# Redesigning a nanobody against a helix-turn-helix protein

The target was a helix-turn-helix domain-containing protein from Staphylococcaceae: MFLTVKETAELLRMSERQVYKLIQQNVIPHIKIKGKILVEREELLLSIKHKEDSDNAKNKTTTITD

The starting nanobody, numbered sequentially along its chain, was: QVQLVESGGGLVQAGGSLRLSCAASGRFSSIHFNGWFRQAPGKERDIVAAINARRGNTYYADSVKGRFTISRDNAKNTVYLQMNSLKPEDTAVYYCNALYLYEGSGPYGVSWGQGTQVTVSS

Predicted starting complex, target first:
Amino acid sequence: MFLTVKETAELLRMSERQVYKLIQQNVIPHIKIKGKILVEREELLLSIKHKEDSDNAKNKTTTITD
Amino acid sequence: QVQLVESGGGLVQAGGSLRLSCAASGRFSSIHFNGWFRQAPGKERDIVAAINARRGNTYYADSVKGRFTISRDNAKNTVYLQMNSLKPEDTAVYYCNALYLYEGSGPYGVSWGQGTQVTVSS
Repeated sequence: MFLTVKETAELLRMSERQVYKLIQQNVIPHIKIKGKILVEREELLLSIKHKEDSDNAKNKTTTITD
Repeated sequence: QVQLVESGGGLVQAGGSLRLSCAASGRFSSIHFNGWFRQAPGKERDIVAAINARRGNTYYADSVKGRFTISRDNAKNTVYLQMNSLKPEDTAVYYCNALYLYEGSGPYGVSWGQGTQVTVSS
């Protein structure tokens, strides 16, 4: 379940710049895939983070905990 | 669908305080995010504060930092905006929203409240 930054901005009636700011401050949960930032529910992000910690500790864009 | 009802607005003198509430009801599996926005006459609607519903991380617009506090009661699905040291430029209609999942794996939705007027007199 994902929203793009553009879709999120449209739904929340704010600019994309504002959405990126909220993502940076961990107010909106998100994941980065292939250079794109996607809004995602927390429970899936926690599942992905657990797998990434076991496979690759250098993934720099995981943001649940940073 | 999620229905949001704001309350707590009114007329207050500069320097005063108000507490806004926004209660969510209806069918949804979880709320992920709440925001407070405001719109003064002739201006665009702007974000005031926001909160991650699970983690509690917050955001504040620069114009309200140190004066306003957003918080959430997860048991009541209610988000609050405590507004202190109010100024005439805070006069606006205040709206809340919620980003939510309708079902556990279902699509995201956003709902907006109808707004509550805050008027700060000098």

None of these binders was made or tested; all structures and binding effects were computed.

## H32E and F33K

We began in the binder's CDR1, where His32 lay against the target's Arg41, and Phe33 against Leu12, Leu22, Val27 and Ile28. The H32E/F33K interaction was predicted to lose much strength against the reference, our best design so far. No reliable pose emerged. That greasy patch was probably a poor home for lysine, though both mutations could have contributed.

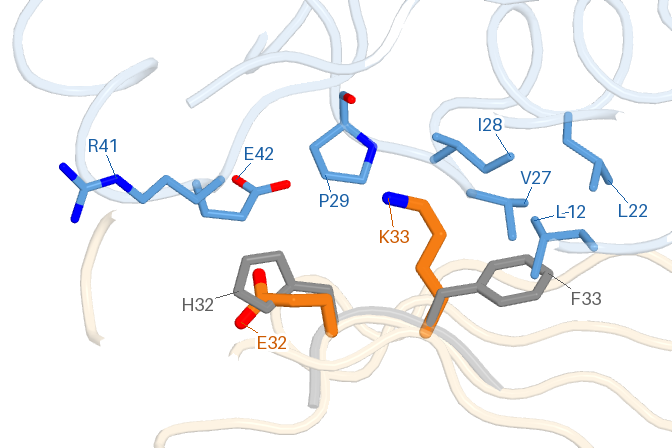
F33K and H32E near target Leu12, Ile28 and Arg41, overlaid on the earlier pose, with old side chains gray, new ones orange and target residues blue. Only one of the repeated predictions is pictured each time, with dashes for its possible hydrogen bonds; the discussion ignores those that don't recur across predictions.

## H32L and G109N

Again His32 rested on Arg41, while Gly109 in CDR3 had no lasting contact. When we put in H32L and G109N, predicted affinity rose, and this candidate became the reference. Leu32 reached target Pro29 as well as Arg41, perhaps suiting their nonpolar carbons; Asn109 found no steady partner. The binder's Asn52 and Tyr108 gained hydrogen bonds to the Asn26 backbone and Glu40, respectively, while its Arg55 lost a salt bridge to Glu42.

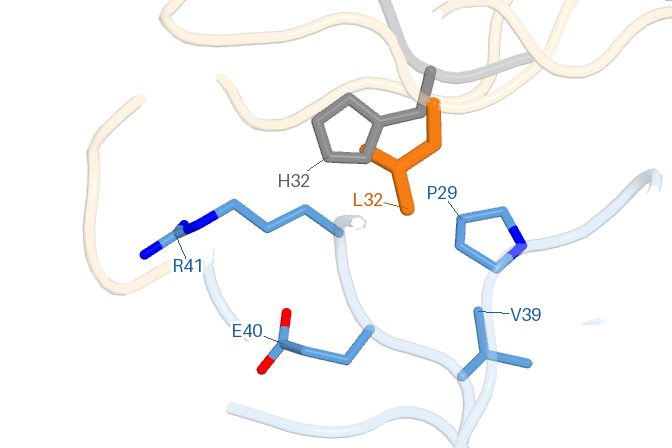
H32L beside target Pro29 and Arg41.

## Y59D and S105F

In CDR2, Tyr59 leaned on the target's helical Leu22; Ser105 in CDR3 only grazed Met1. Taken together, Y59D and S105F appeared to disfavor binding strongly in the prediction. The complex could not be modelled with confidence. Swapping a ring for a charge beside leucine may have been costly, but so may the bulk at 105.

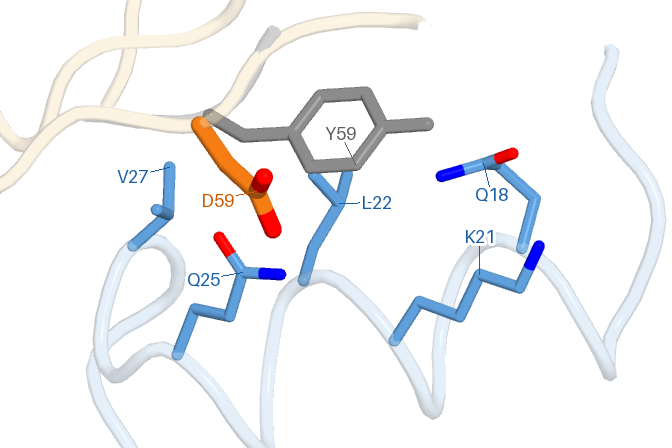
Y59D near target Gln18 and Leu22, overlaid on the earlier pose.

## L32N, Y102E and Y108L

Leu32 covered Pro29 and Arg41, and Tyr102 had no steady partner. Tyr108 touched target Leu3 and Glu40, hydrogen-bonding to Glu40 and the Arg41 backbone. When these three mutations were introduced, the predicted complex was far weaker. It had no dependable pose, plausibly because nonpolar packing and a bonding hydroxyl went at once.

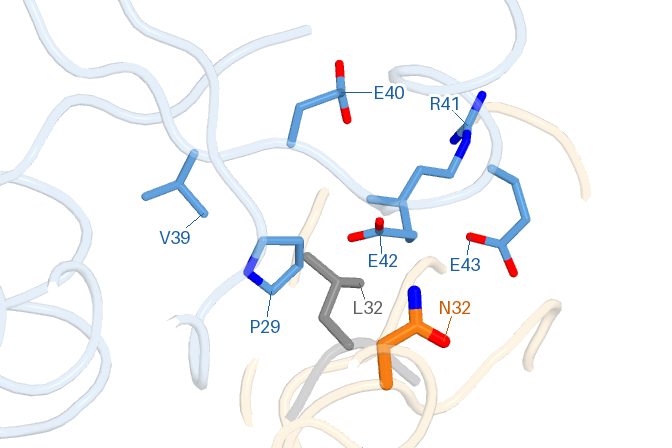
L32N near target Pro29 and Arg41, overlaid on the earlier pose.

## S30T and L101Y

Ser30 in CDR1 brushed Arg41 and Glu43, and Leu101 in CDR3 pressed against Arg41. With S30T and L101Y, the modelled complex seemed more loosely bound. Neither new residue held a contact, and the binder's Leu32 also left Arg41. Gains elsewhere, including a salt bridge from binder Arg54 to Glu42, apparently did not compensate.

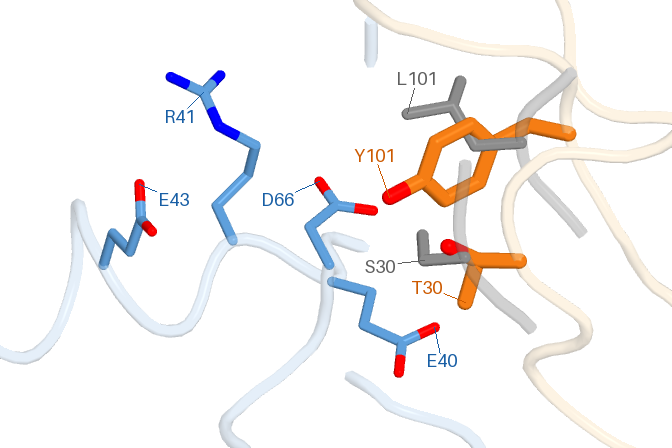
L101Y and S30T near target Arg41 and Glu43.

## F33L, R55K and Y102E

Phe33 sat on the nonpolar patch around Ile28, Arg55 in CDR2 touched Glu42, and Tyr102 lacked a partner. For the F33L/R55K/Y102E candidate, predicted binding was stronger, making it the reference. Leu33 kept only Ile28, Lys55 formed a salt bridge with Glu42, and Glu102 made no steady contact. The charge pair may have helped, although no mutation was isolated.

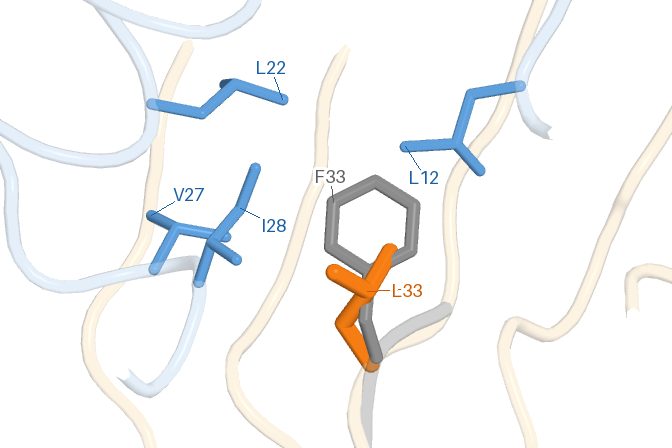
F33L among target Leu12, Leu22, Val27 and Ile28.

## L33P and Y59V

Leu33 touched Ile28, while Tyr59 lay on Gln18 and Leu22 and hydrogen-bonded to Gln18. The L33P/Y59V interaction lost a great deal of predicted strength, with no credible pose. Proline may have distorted CDR1, and valine lacked tyrosine's reach and hydroxyl.

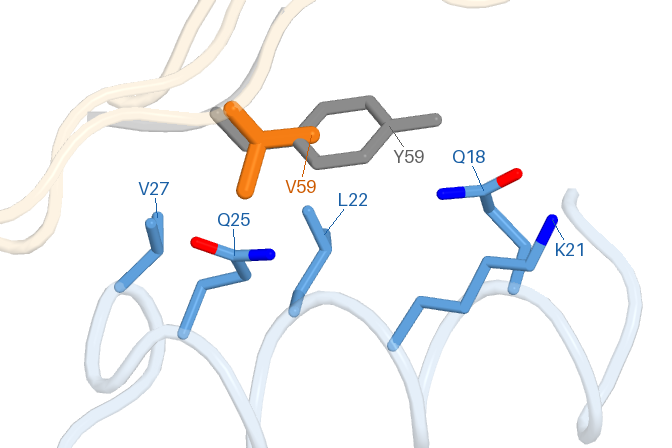
Y59V near target Gln18 and Leu22, overlaid on the earlier pose.

## S105V and Y108I

Ser105 had no stable contact. Tyr108 spanned the target's Met1, Phe2, Leu3 and Glu40, with its hydrogen bonds to Glu40 and Arg41. When we put in S105V and Y108I, computed affinity fell. Val105 merely skimmed Arg41, and Ile108 retained only packing on Leu3 and Glu40. A purely nonpolar side chain could not supply those hydrogen bonds, a likely cost.

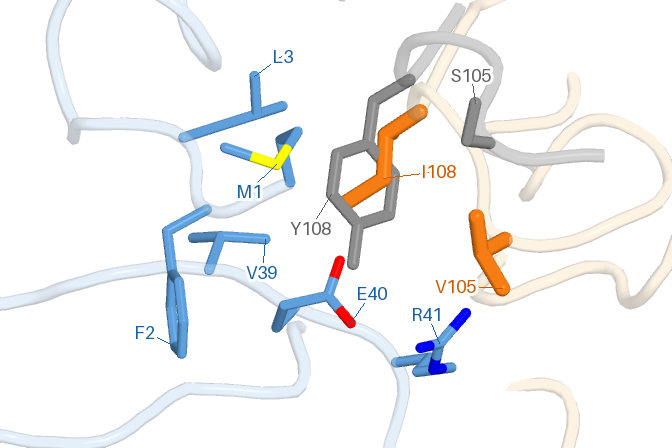
Y108I and S105V near target Leu3, Glu40 and Arg41.

## L32N and Y108L

Leu32 lay across Pro29 and Arg41, and Tyr108 bridged the target's N-terminus and Glu40. As a pair, L32N and Y108L appeared to disfavor predicted binding heavily. Asn32 kept only Pro29; Leu108 touched Leu3, Val39 and Glu40 without hydrogen bonds. Both positions had let go of Arg41, and the binder's Lys55 lost its packing on Glu42, which together may explain the drop.

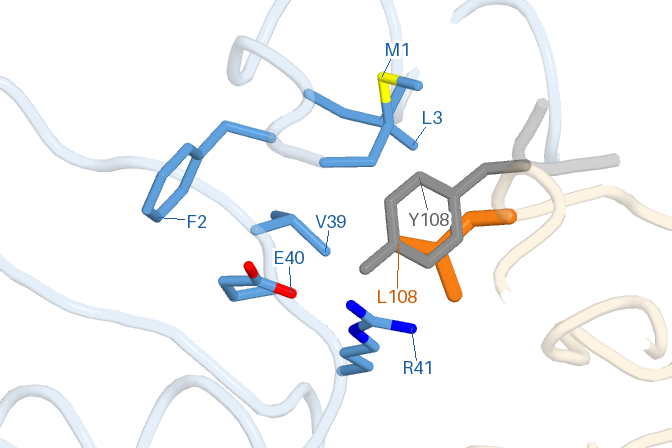
Y108L near target Leu3, Val39 and Glu40.

## S30Y, N57S and Y108H

Ser30 grazed Arg41 and Glu43, Asn57 in CDR2 rested on Asn26 and Val27, and Tyr108 held Glu40 and Arg41. When these mutations were introduced, the modelled complex was weaker. Tyr30 added packing and hydrogen bonds to Glu43 and the Glu42 backbone, but Ser57 lost Val27. His108 bonded to Glu40 and the Met1 backbone, yet packed only on Leu3 and missed Arg41. The losses presumably outweighed the gains.

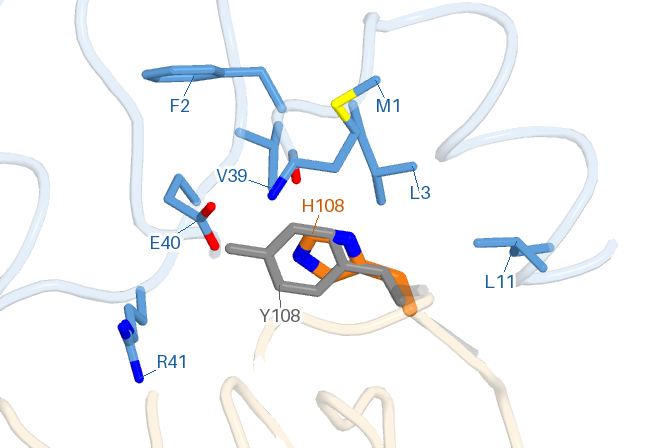
Y108H near target Met1, Leu3 and Glu40.

## S30D and Y108G

Ser30 was still at the fringe of Arg41 and Glu43, and Tyr108 still spread from Met1 to Glu40. With S30D and Y108G, the complex seemed far more loosely bound in the model. Asp30 settled against Arg41, but Gly108 only brushed Leu3 and Leu11. Removing the whole tyrosine side chain was the likelier cause.

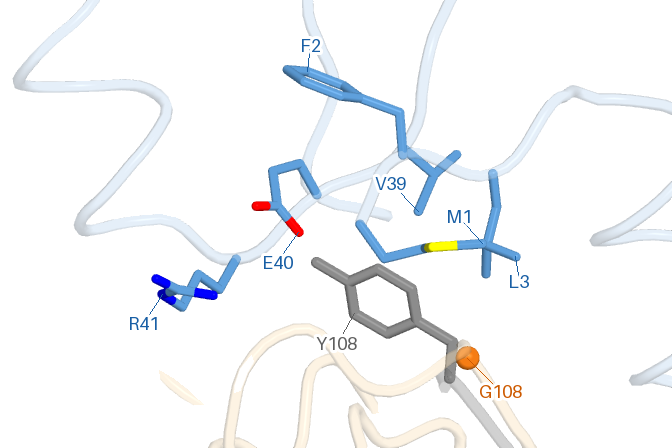
Y108G near target Leu3, Glu40 and Arg41.

## R54V and L101F

Arg54 in CDR2 leaned on Glu42 without a salt bridge, and Leu101 on Arg41. The R54V/L101F candidate's predicted binding was stronger, so it took over as the reference. Both new residues kept the same partners, and the binder's Asn52 gained a hydrogen bond to Glu42. Valine may have left room for that bond. Phenylalanine may have suited arginine's flat face, though tyrosine had made no steady contact there, so a ring alone was no guarantee.

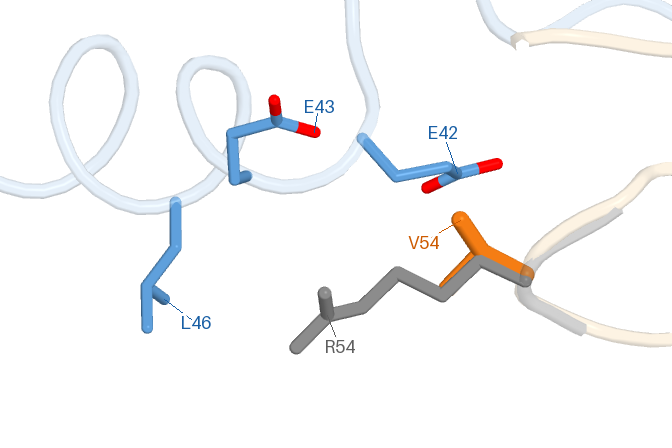
R54V near target Glu42, Glu43 and Leu46.

## L32F and T58K

Leu32 sat on Pro29 and Arg41, while Thr58 in CDR2 scarcely reached Gln25 and Val27. The L32F/T58K interaction was predicted to lose strength against the reference. Both positions kept their contacts, leaving no local explanation. Elsewhere, some packing was gained, but binder Asn52 lost its bond to Asn26 and Tyr108 left Phe2.

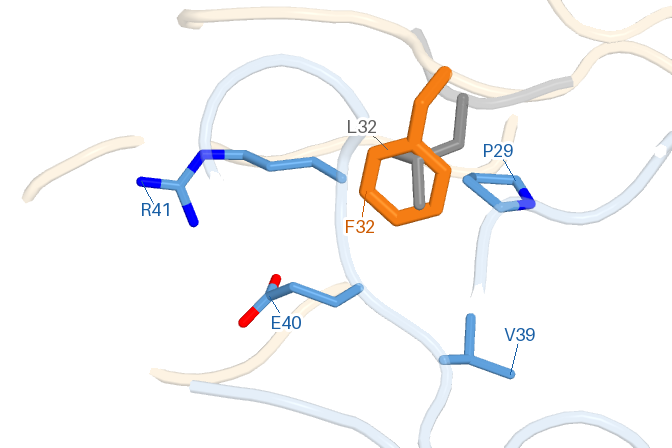
L32F beside target Pro29 and Arg41.

## L33I, N97T and P107F

Leu33 touched Ile28; in CDR3, Asn97 grazed Leu12 and Pro107 grazed Met1. When we put in these three mutations, predicted affinity fell sharply. Ile33 added Val27, Thr97 had no steady contact, and Phe107 brushed Arg41. The binder's Asn52 lost its Asn26 bond, but the contacts hardly explained so large a fall. CDR3 may have changed shape without its proline.

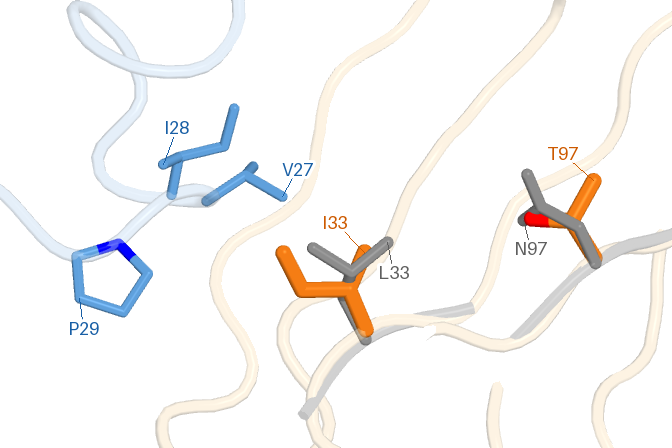
L33I and N97T with target Val27, Ile28 and Pro29, the old binder overlaid on the new pose.

## L33V and L99F

Leu33 rested on Ile28, and Leu99 in CDR3 lightly met Leu3, Leu11 and Leu12. Taken together, L33V and L99F appeared roughly binding-neutral in the prediction, and the reference stayed. Val33 touched Val27 and Ile28, and Phe99 lay against Leu3, Thr8, Leu12 and Val39. That extra packing was perhaps offset as binder Asn52 lost Asn26 and Tyr108 lost Phe2.

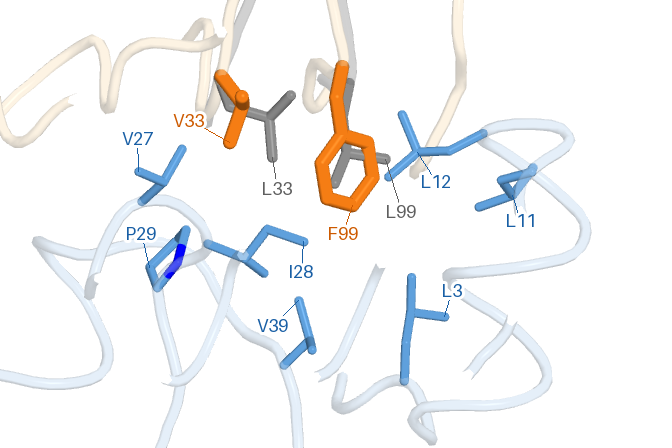
L99F and L33V near target Leu3, Leu12, Ile28 and Val39.

## S30L, L99N and V110Y

Ser30 now hydrogen-bonded to Glu43, Leu99 skimmed Leu3, Leu11 and Leu12, and Val110 in CDR3 sat on Leu11 and Leu12. When these mutations were introduced, the predicted complex was much weaker, with no trustworthy pose. Leu30 could not keep serine's bond, and polar asparagine and bulky tyrosine may both have fitted poorly against the leucines.

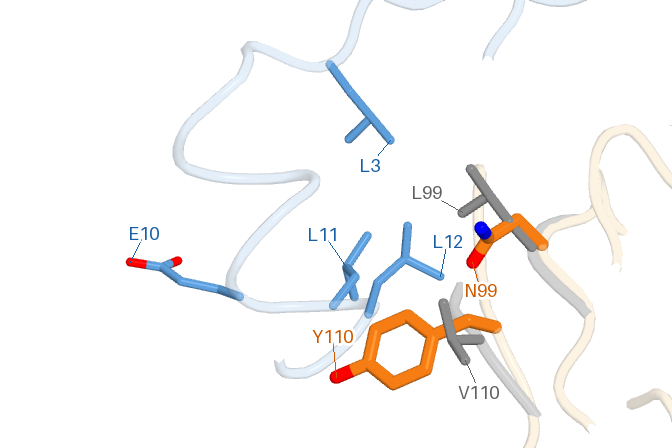
V110Y and L99N near target Leu3, Leu11 and Leu12, overlaid on the earlier pose.

## The best design and what the target wanted

The best design carried H32L, F33L, R54V, R55K, L101F, Y102E and G109N, and was predicted to bind far better than the start, with a confidently modelled interface.

Its sequence was: QVQLVESGGGLVQAGGSLRLSCAASGRFSSILLNGWFRQAPGKERDIVAAINAVKGNTYYADSVKGRFTISRDNAKNTVYLQMNSLKPEDTAVYYCNALYFEEGSGPYNVSWGQGTQVTVSS

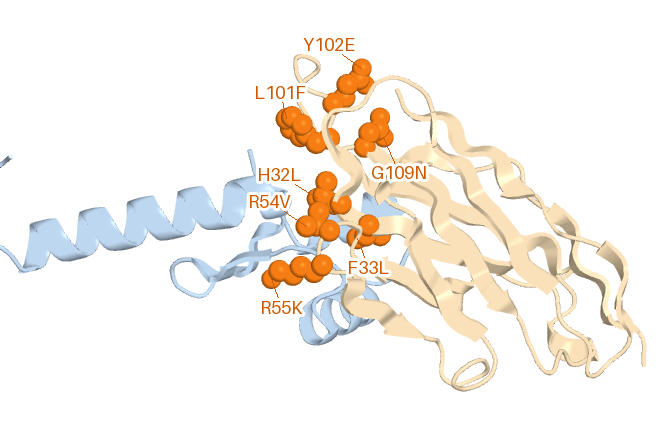
The final complex, target pale blue and binder pale orange, with mutated side chains as orange spheres.

Because mutations always came in groups, single-position lessons remained inferences. The predictions favored nonpolar binder residues around target Arg41: leucine at 32, also covering Pro29, and phenylalanine at 101. Tyr108 appeared central, combining broad packing with hydrogen bonds to Glu40 and the Arg41 backbone.

At the target's acidic Glu42 and Glu43, they favored a salt bridge from Lys55 and hydrogen bonds from Asn52 and Ser30, with valine sufficing at 54. Asn52 and Asn57 also held the Asn26–Val27 loop. The nonpolar surfaces suited leucine or perhaps valine at 33 on Ile28, Tyr59 on Leu22, and Val110 on Leu11 and Leu12, with framework Phe37 and Ile47 covering Met14 and Leu22.

The predictions argued against combinations that replaced Tyr108 or Tyr59, put glutamate or asparagine at 32, placed lysine or proline at 33, or brought polarity and bulk against Leu11 and Leu12.